# Shaping a minibinder for a glycerol-3-phosphate responsive antiterminator

The target is a glycerol-3-phosphate responsive antiterminator from Bacillaceae, possibly a single domain of that protein.

Target sequence: MSEKKKQSFTDMMKSPIIAAISSPKKLDEAMDSKCSIAFLMMGDVMSLPNYVKALQQAGMKVFVHLDFVEGVANDRSGVRYVARQAKPEGIISTKNQVIRYGKEEGMLTIQRFFLIDKSAIDKGIQMVESSRPDAVEILPGVIPKVINRLSEQTSLPLIAGGLIETLDEIQEALDAGAVAASCGSKKLWNSKV

The starting binder, with 63 residues and three helices: QDKKEDEETVKEVAEEVIEIFKKYPSSDNLEEFYDEIHKLIKGLDDEEKEELREILSELFAEQ

Modelled complex:
């Protein structure tokens, strides 16, 4: 399927704050929040379809981080399972192969990478060119200078993720060029930015 | 056993990296920030660095 430029991750956002859901007990609060996008960072092969369905029924767009789903391998069959049985809007992974498998199934794709040294910036750009995700999540999300540097190097949407605990940190990430910030702190999910 | 000891070492490095990240979100000194992380990770090989990223992903999810 020739993809016209996919509509993009940014077209789904009504709030720049993404609910990162790391526990089933946070599902109700995410569904009641102003967040339009959920990053689902837990679950297993049995629960995943129900979690995705519940979030979607609450009006959210759901992205599944494959690495956190117990019982689903990080391979083509695991990605196919997610796409066809859980049916989220997209998938999140650090791995180029998983991003490619997600695109083959017609899902939106978010590639994560961790900025643990200076060379990670260059490697991240190479991964983006190789896998062509729909958006990139940068971890940690609390280093605005790195976010700004990367935003000058790519036109892909950047998401600041990891260690975000305050509204000021969200604002700094957005000011630096991120289009969104993902956070697991429910106290932030209804914040105005 | 050697693999177990290596995994414990990488987990300890991951925890220290998290503490450095928590100390520097407002820092203007990005080079010193990366120098501190470099000191922690310079002895890790590529496989250990990949394990570090996996551990960090789990630790960030707990936040």
């Amino acid at each position: 399927m020739s993809e016209k430029k996919k509509q993009s991750f940014t077209d789904m956002m009504k709030s720049p704050i993404i609910a990162a859901i790391s526990s089933p007990k946070k599902l109700d609060e995410a569904m009641d929040s102003k967040c339009s996008i959920a990053f689902l960072m837990m679950g297993d092969v049995m629960s995943l379809p129900n979690y995705v369905k519940a979030l979607q029924q609450a009006g959210m767009k759901v992205f599944v981080h494959l690495d956190f789903v117990e019982g689903v391998a990080n391979d083509r069959s695991g990605v196919r399972y997610v796409a066809r049985q859980a049916k989220p809007e997209g998938i999140i992974s650090t791995k180029n192969q998983v991003i490619r498998y997600g695109k083959e199934e017609g899902m939106l794709t978010i590639q994560r990478f961790f900025l643990i040294d200076k060379s990670a910036i260059d490697k991240g750009i190479q991964m983006v060119e190789s896998s062509r995700p729909d958006a990139v999540e940068i971890l940690p999300g609390v280093i605005p200078k790195v976010i700004n540097r990367l935003s000058e190097q790519t036109s892909l949407p950047l998401i600041a993720g990891g260690l975000i605990e305050t509204l000021d940190e969200i604002q700094e990430a957005l000011d630096a060029g991120a289009v969104a910030a993902s956070c697991g702190s429910k106290k932030l999910w209804n914040s105005k930015v | 056993q050697d693999k177990k000891e290596d995994e414990e070492t990488v987990k300890e490095v991951a925890e220290e990296v998290i503490e450095i990240f928590k100390k520097y979100p407002s820092s203007d000194n990005l080079e010193e920030f990366y120098d501190e992380i470099h000191k922690l990770i310079k002895g890790l090989d590529d496989e250990e660095k990949e394990e570090l990223r996996e551990i960090l992903s789990e630790l960030f999810a707990e936040q």

The site on the target includes the nonpolar residues Phe114, Ile116, Pro140, Ile143 and Leu163, along with the positively charged Arg112, Lys118 and Lys145. Nothing here is measured in the laboratory: structures and outcomes alike are computed.

Each design edits the baseline, meaning the best binder so far. Residues belong to the binder unless identified as the target's.

## 1. p.Tyr34Phe and p.Phe60Val

What do p.Tyr34Phe and p.Phe60Val do to binding? They are predicted to enhance it. In helix 2, Tyr34 rests against target Asp117, whereas Phe34 also reaches target Leu115, Lys118 and Ile121. In helix 3, Val60 keeps target Gly162 and Leu163 but gives up target Phe114, Leu139 and Pro140. Broader packing by the less polar ring at 34 may outweigh that loss. Both edits enter the baseline.

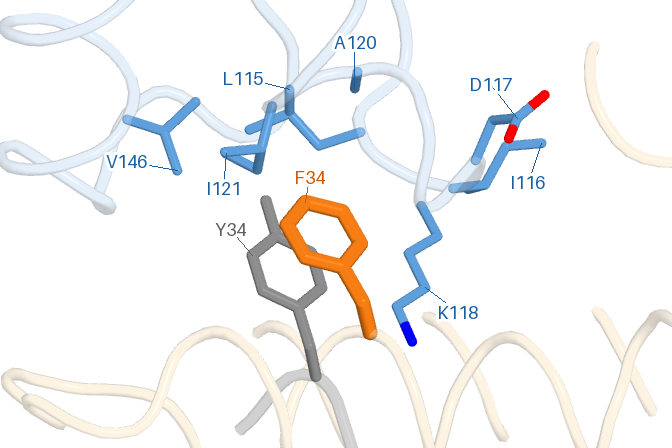
The p.Tyr34Phe edit, old side chain gray and new orange, with target residues including Leu115, Asp117, Lys118 and Ile121 in blue. Throughout, dashed lines are the polar contacts of just the one model drawn; a bond that most other predictions lack is treated as absent in the text.

## 2. p.Arg53His

Would p.Arg53His disrupt binding? No, predicted binding looks undisturbed. Arg53 in helix 3 lies against target Phe114, and histidine keeps that contact while adding target Ile116. Packing may matter more here than positive charge. The baseline stays.

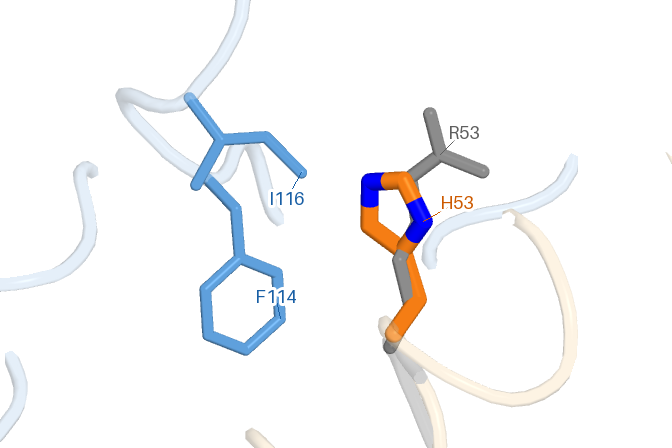
The p.Arg53His edit beside target Phe114 and Ile116.

## 3. p.Asp28Val and p.Glu50Lys

Relative to the baseline, do p.Asp28Val and p.Glu50Lys make a tighter or a looser binder? Looser, by prediction. Loop residue Asp28 forms a salt bridge with target Lys145, as Glu50 in helix 3 does with target Lys95. The variant cannot be placed reliably, but removing both acids and putting a positive charge near a lysine plausibly hurts.

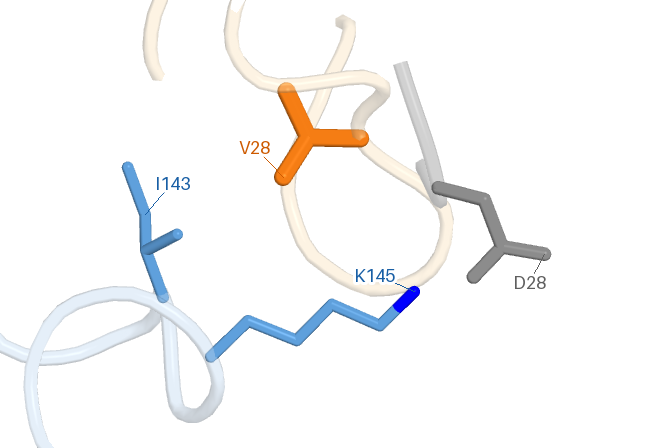
The p.Asp28Val edit, overlaid on the baseline pose, near target Ile143 and Lys145.

## 4. p.Val17Lys and p.Tyr24Phe

Is binding preserved, improved or reduced following p.Val17Lys and p.Tyr24Phe? Predicted binding is greatly reduced. In helix 1, Val17 only grazes target Ile116, and Tyr24 target Ile143. The variant has no dependable bound structure, and those faint contacts do not explain so large a loss.

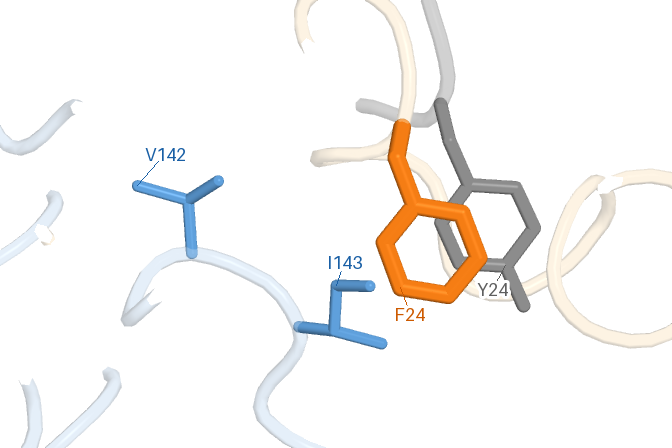
The p.Tyr24Phe edit, overlaid on the baseline pose, near target Val142 and Ile143.

## 5. p.Phe34Gln and p.Ile41Leu

Will the target be bound less tightly after p.Phe34Gln and p.Ile41Leu? Yes, that is the prediction. Gln34 merely brushes target Lys118 and Ile121, where Phe34 packs broadly, and Glu31 loses its salt bridge to target Lys118. Further along helix 2, Leu41 retains isoleucine's contact with target Ile116. Exchanging the ring for a polar amide therefore seems the likelier cause.

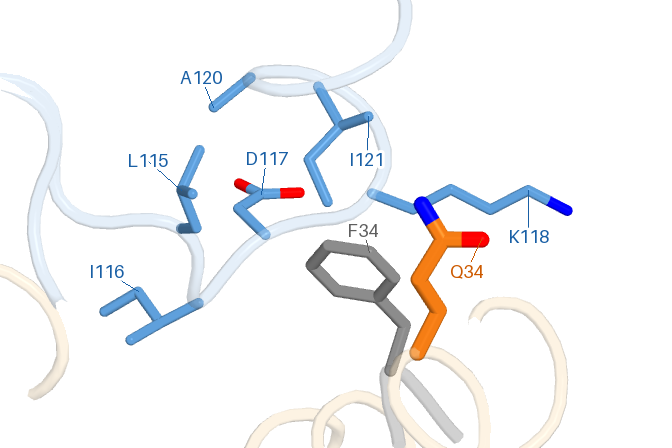
The p.Phe34Gln edit among target Leu115, Asp117, Lys118 and Ile121.

## 6. p.Glu31Arg and p.Phe33Met

How do p.Glu31Arg and p.Phe33Met affect binding? They impair it in the prediction. Glu31 in helix 2 pairs with target Lys118, but Arg31 finds no lasting partner, and Phe34 loses target Ile121. Met33 meets target Ile143 as phenylalanine does, so suspicion falls on the charge reversal.

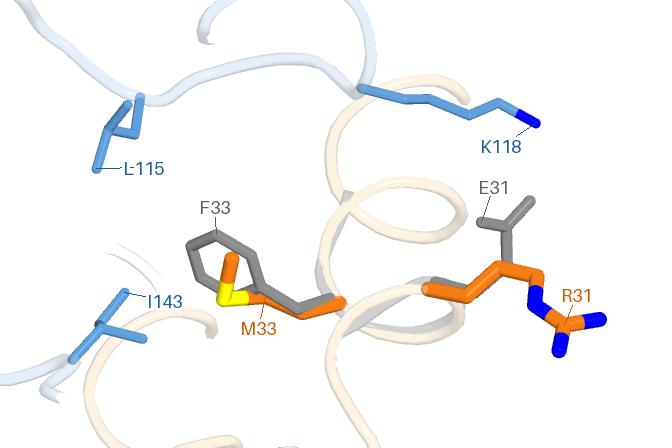
The p.Phe33Met and p.Glu31Arg edits with target Leu115, Lys118 and Ile143.

## 7. p.Asp35Tyr and p.Val60Trp

Would p.Asp35Tyr and p.Val60Trp disrupt binding? Yes, computed binding weakens. Trp60 adds target Phe114, Leu139 and Pro140 to valine's contacts, but Leu56 loses target Phe114. In helix 2, Tyr35 forfeits aspartate's salt bridge with target Lys118. The missing charge pair, crowding by tryptophan, or both could outweigh the extra packing.

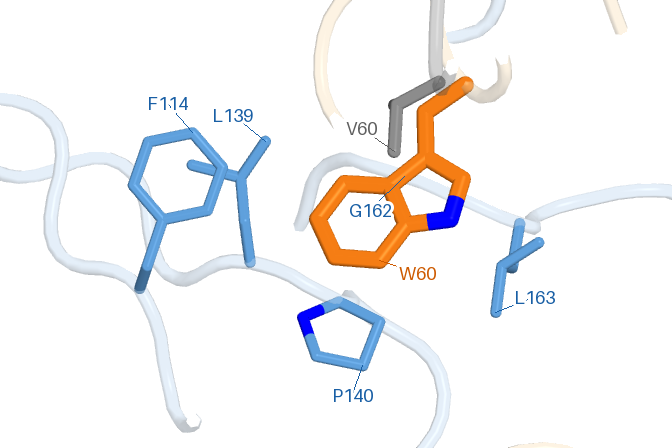
The p.Val60Trp edit with target Phe114, Leu139, Pro140, Gly162 and Leu163.

## 8. p.Ile18Met

Is the p.Ile18Met design a tighter or a looser binder than the baseline? It is predicted to be tighter. Ile18 in helix 1 makes no consistent target contact, while Met18 reaches target Leu163. Leu30 also gains contact with target Lys145. Methionine's longer, flexible side chain probably spans a gap that branched isoleucine cannot. The edit is carried forward.

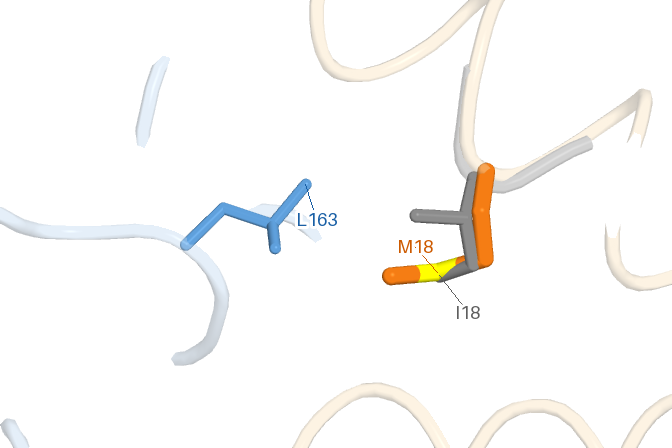
The p.Ile18Met edit beside target Leu163.

## 9. p.Ala61Ser and p.Gln63Glu

Do p.Ala61Ser and p.Gln63Glu preserve, improve or reduce binding? They sharply reduce modelled binding. Near the end of helix 3, Ser61 still touches target Phe68 but lacks alanine's backbone hydrogen bond to target Ser22. Terminal Glu63 loses glutamine's contact with target Leu163. Val60 gains target Phe114, yet Arg53 loses it and Ser57 leaves target Phe68, suggesting that a more polar tip unsettles the helix.

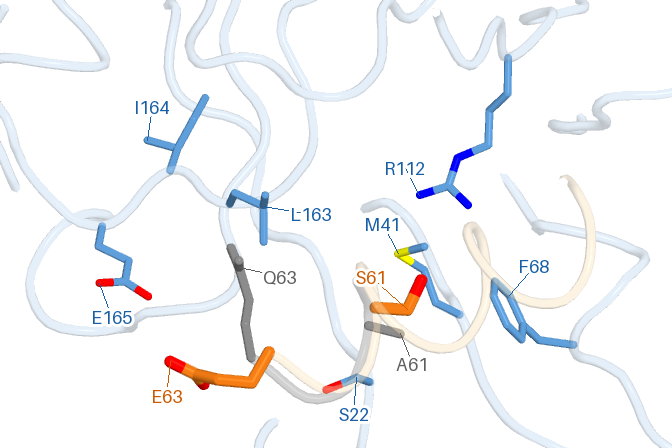
The p.Ala61Ser and p.Gln63Glu edits with target Ser22, Phe68 and Leu163.

## 10. p.Glu54Pro and p.Ala61Arg

Will the target be held less tightly after p.Glu54Pro and p.Ala61Arg? Yes, a looser hold is predicted. Arg61 trades alanine's hydrogen bond to target Ser22 for one to the backbone of target Met41, and Asp28 gains a backbone hydrogen bond to target Lys145. However, Pro54 removes glutamate's salt bridge with target Lys95 and, lacking an amide hydrogen, may distort helix 3.

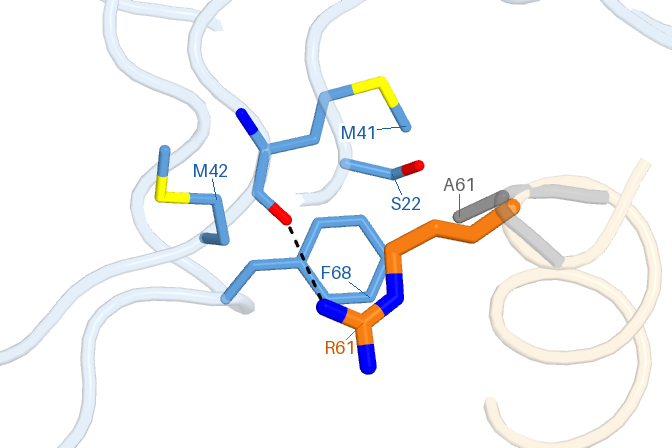
The p.Ala61Arg edit near target Ser22, Met41 and Phe68.

## 11. p.Val60Tyr

What does p.Val60Tyr do to binding? It severely impairs predicted binding. In this baseline Val60 sits against target Leu139 and Gly162; with tyrosine, no reliable placement emerges. One possibility is that this largely nonpolar patch would bury the hydroxyl without offering a hydrogen-bond partner.

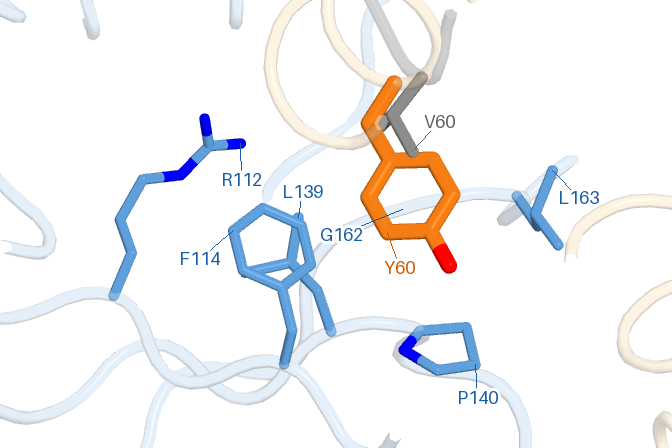
The p.Val60Tyr edit with target Phe114, Leu139, Pro140 and Gly162.

## 12. p.Tyr24Phe and p.Leu30Gly

Would p.Tyr24Phe and p.Leu30Gly disrupt binding? Yes, and the predicted loss is large. Leu30 in helix 2 leans on target Lys145 and Val146, which glycine scarcely reaches. Glu54, Ser57 and Val60 also lose contacts. Glycine may cost both packing and helix stability. Phe24 only skims the target, as tyrosine does, but it also appears in design 4 and cannot be cleared.

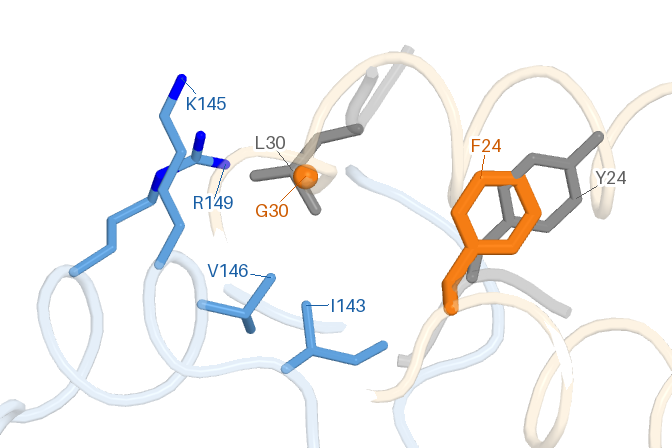
The p.Leu30Gly and p.Tyr24Phe edits with target Ile143, Lys145 and Val146.

## 13. p.Asp28Ala and p.Gln63Phe

Compared with the baseline, is binding tighter or looser with p.Asp28Ala and p.Gln63Phe? Far looser, as computed. Phe63 keeps target Leu163, adds target Glu165 and forms a backbone hydrogen bond with target Gly184. Residue 28 is only marginally in touch with target Lys145 before and after, though Leu30 loses that lysine. These contacts leave the size of the drop unexplained.

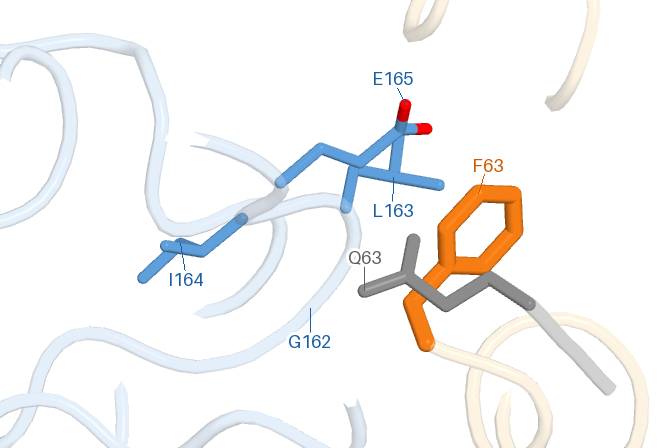
The p.Gln63Phe edit beside target Leu163 and Glu165.

## 14. p.Phe33Met and p.Val60Phe

Is binding preserved, improved or reduced following p.Phe33Met and p.Val60Phe? Improved, according to the prediction. Phe60 extends beyond target Leu139 and Gly162 to target Phe114, Pro140 and Leu163. Met33 keeps target Ile143, while Phe21 loses target Leu163 and Phe34 loses target Val146.

Phenylalanine plausibly fills the patch without tyrosine's hydroxyl or tryptophan's bulk. If so, design 1 gains despite its valine, although neither comparison isolates position 60. Both edits join the baseline.

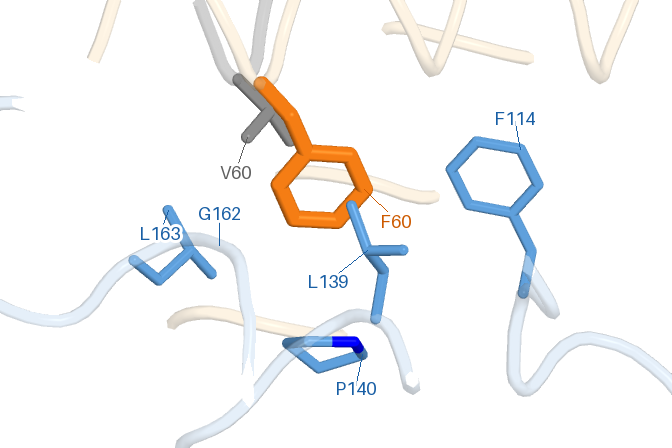
The p.Val60Phe edit with target Phe114, Leu139, Pro140, Gly162 and Leu163.

## 15. p.Glu50Phe and p.Arg53Ile

Will the target be bound less tightly after p.Glu50Phe and p.Arg53Ile? No, predicted affinity is about equal. Phe50 gives up glutamate's contact with target Lys95, and Ile41 loses target Ile116. Ile53 keeps target Phe114 and adds target Thr94. Gains and losses may cancel, and the baseline is unchanged.

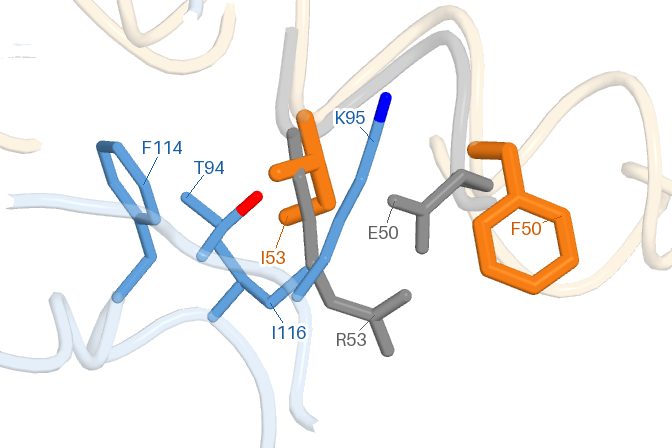
The p.Arg53Ile and p.Glu50Phe edits with target Thr94, Lys95, Phe114 and Ile116.

## 16. p.Pro25Ala and p.Leu30Val

What happens to binding with p.Pro25Ala and p.Leu30Val? It is predicted to strengthen. In the loop, Ala25 settles onto target Val142, which proline hardly reaches. Neighbouring Ser26 gains a backbone-to-backbone hydrogen bond with target Val142 and a hydrogen bond to target Glu172. Val30 keeps target Val146 and adds target Lys145; Phe34 regains target Val146, though Ile41 loses target Ile116. Removing proline's constraint, shortening residue 30, or both may let the loop approach. Both edits are kept.

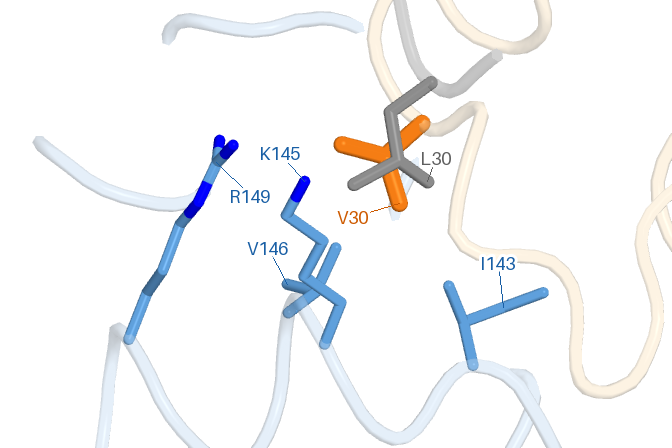
The p.Leu30Val edit among target Ile143, Lys145, Val146 and Arg149.

## 17. p.Phe21Tyr and p.Ser57Glu

Would p.Phe21Tyr and p.Ser57Glu disrupt binding? No, modelled binding is much the same. Tyr21 in helix 1 retains the ring's contacts, adds target Leu163 and hydrogen-bonds to the backbone of target Leu115. In helix 3, Glu57 replaces serine's hydrogen bond to target Arg112 with a salt bridge and hydrogen-bonds to target His65. But it also approaches the like-charged target Asp67, and Phe34 loses target Val146. Repulsion and the cost of burying polar groups may offset the new bonds. Neither edit is kept.

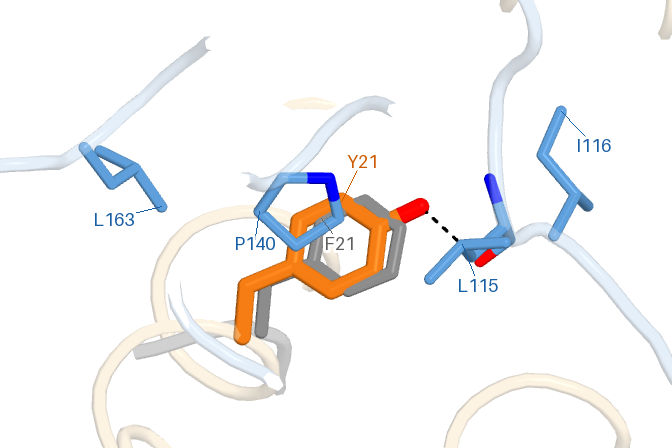
The p.Phe21Tyr edit with target Leu115, Pro140 and Leu163.

## What the target wants from a binder

Design 16 is the best overall, with far better predicted binding than the start. It carries p.Ile18Met, p.Pro25Ala, p.Leu30Val, p.Phe33Met and p.Tyr34Phe, with position 60 back at phenylalanine.

Its sequence: QDKKEDEETVKEVAEEVMEIFKKYASSDNVEEMFDEIHKLIKGLDDEEKEELREILSELFAEQ

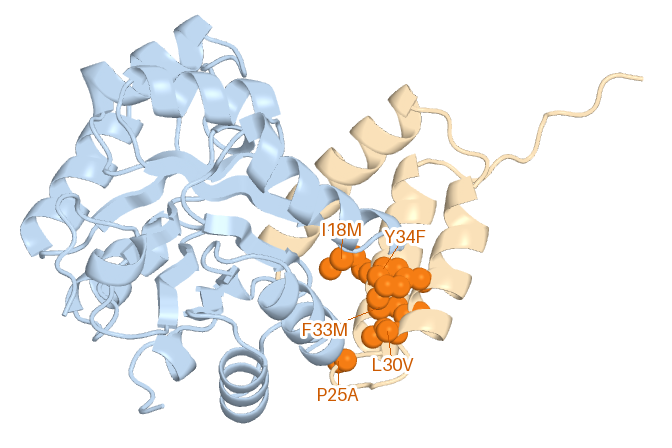
The final complex, target pale blue and binder pale orange, with side chains that differ from the start as orange spheres.

The predictions favor nonpolar packing from all three helices. Phenylalanine suits position 34, against target residues Leu115 to Lys118, and position 60, among target Phe114, Leu139, Pro140 and Leu163. Phe21 covers target Leu115 and Pro140, Met33 target Ile143, Ile37 target Ile116, and Leu56 target Phe114. A long, flexible Met18 reaching target Leu163 is the only gain traced to a single edit. Position 53 seems tolerant, with arginine, histidine and isoleucine all meeting target Phe114.

Around this core, the predictions favor small Ala25 together with compact, nonpolar Val30, acidic residues near target Lys118 and Lys145, Ser57 bonded to target Arg112, and a tip retaining Ala61 and Gln63. They disfavor tyrosine at 60. Paired edits also caution, less conclusively, against tryptophan at 60, glutamine at 34, lysine at 17, phenylalanine at 24, and glycine or proline within the contacting helices. Extra contacts alone do not ensure tighter predicted binding, especially when existing packing or charge pairs are lost along the way.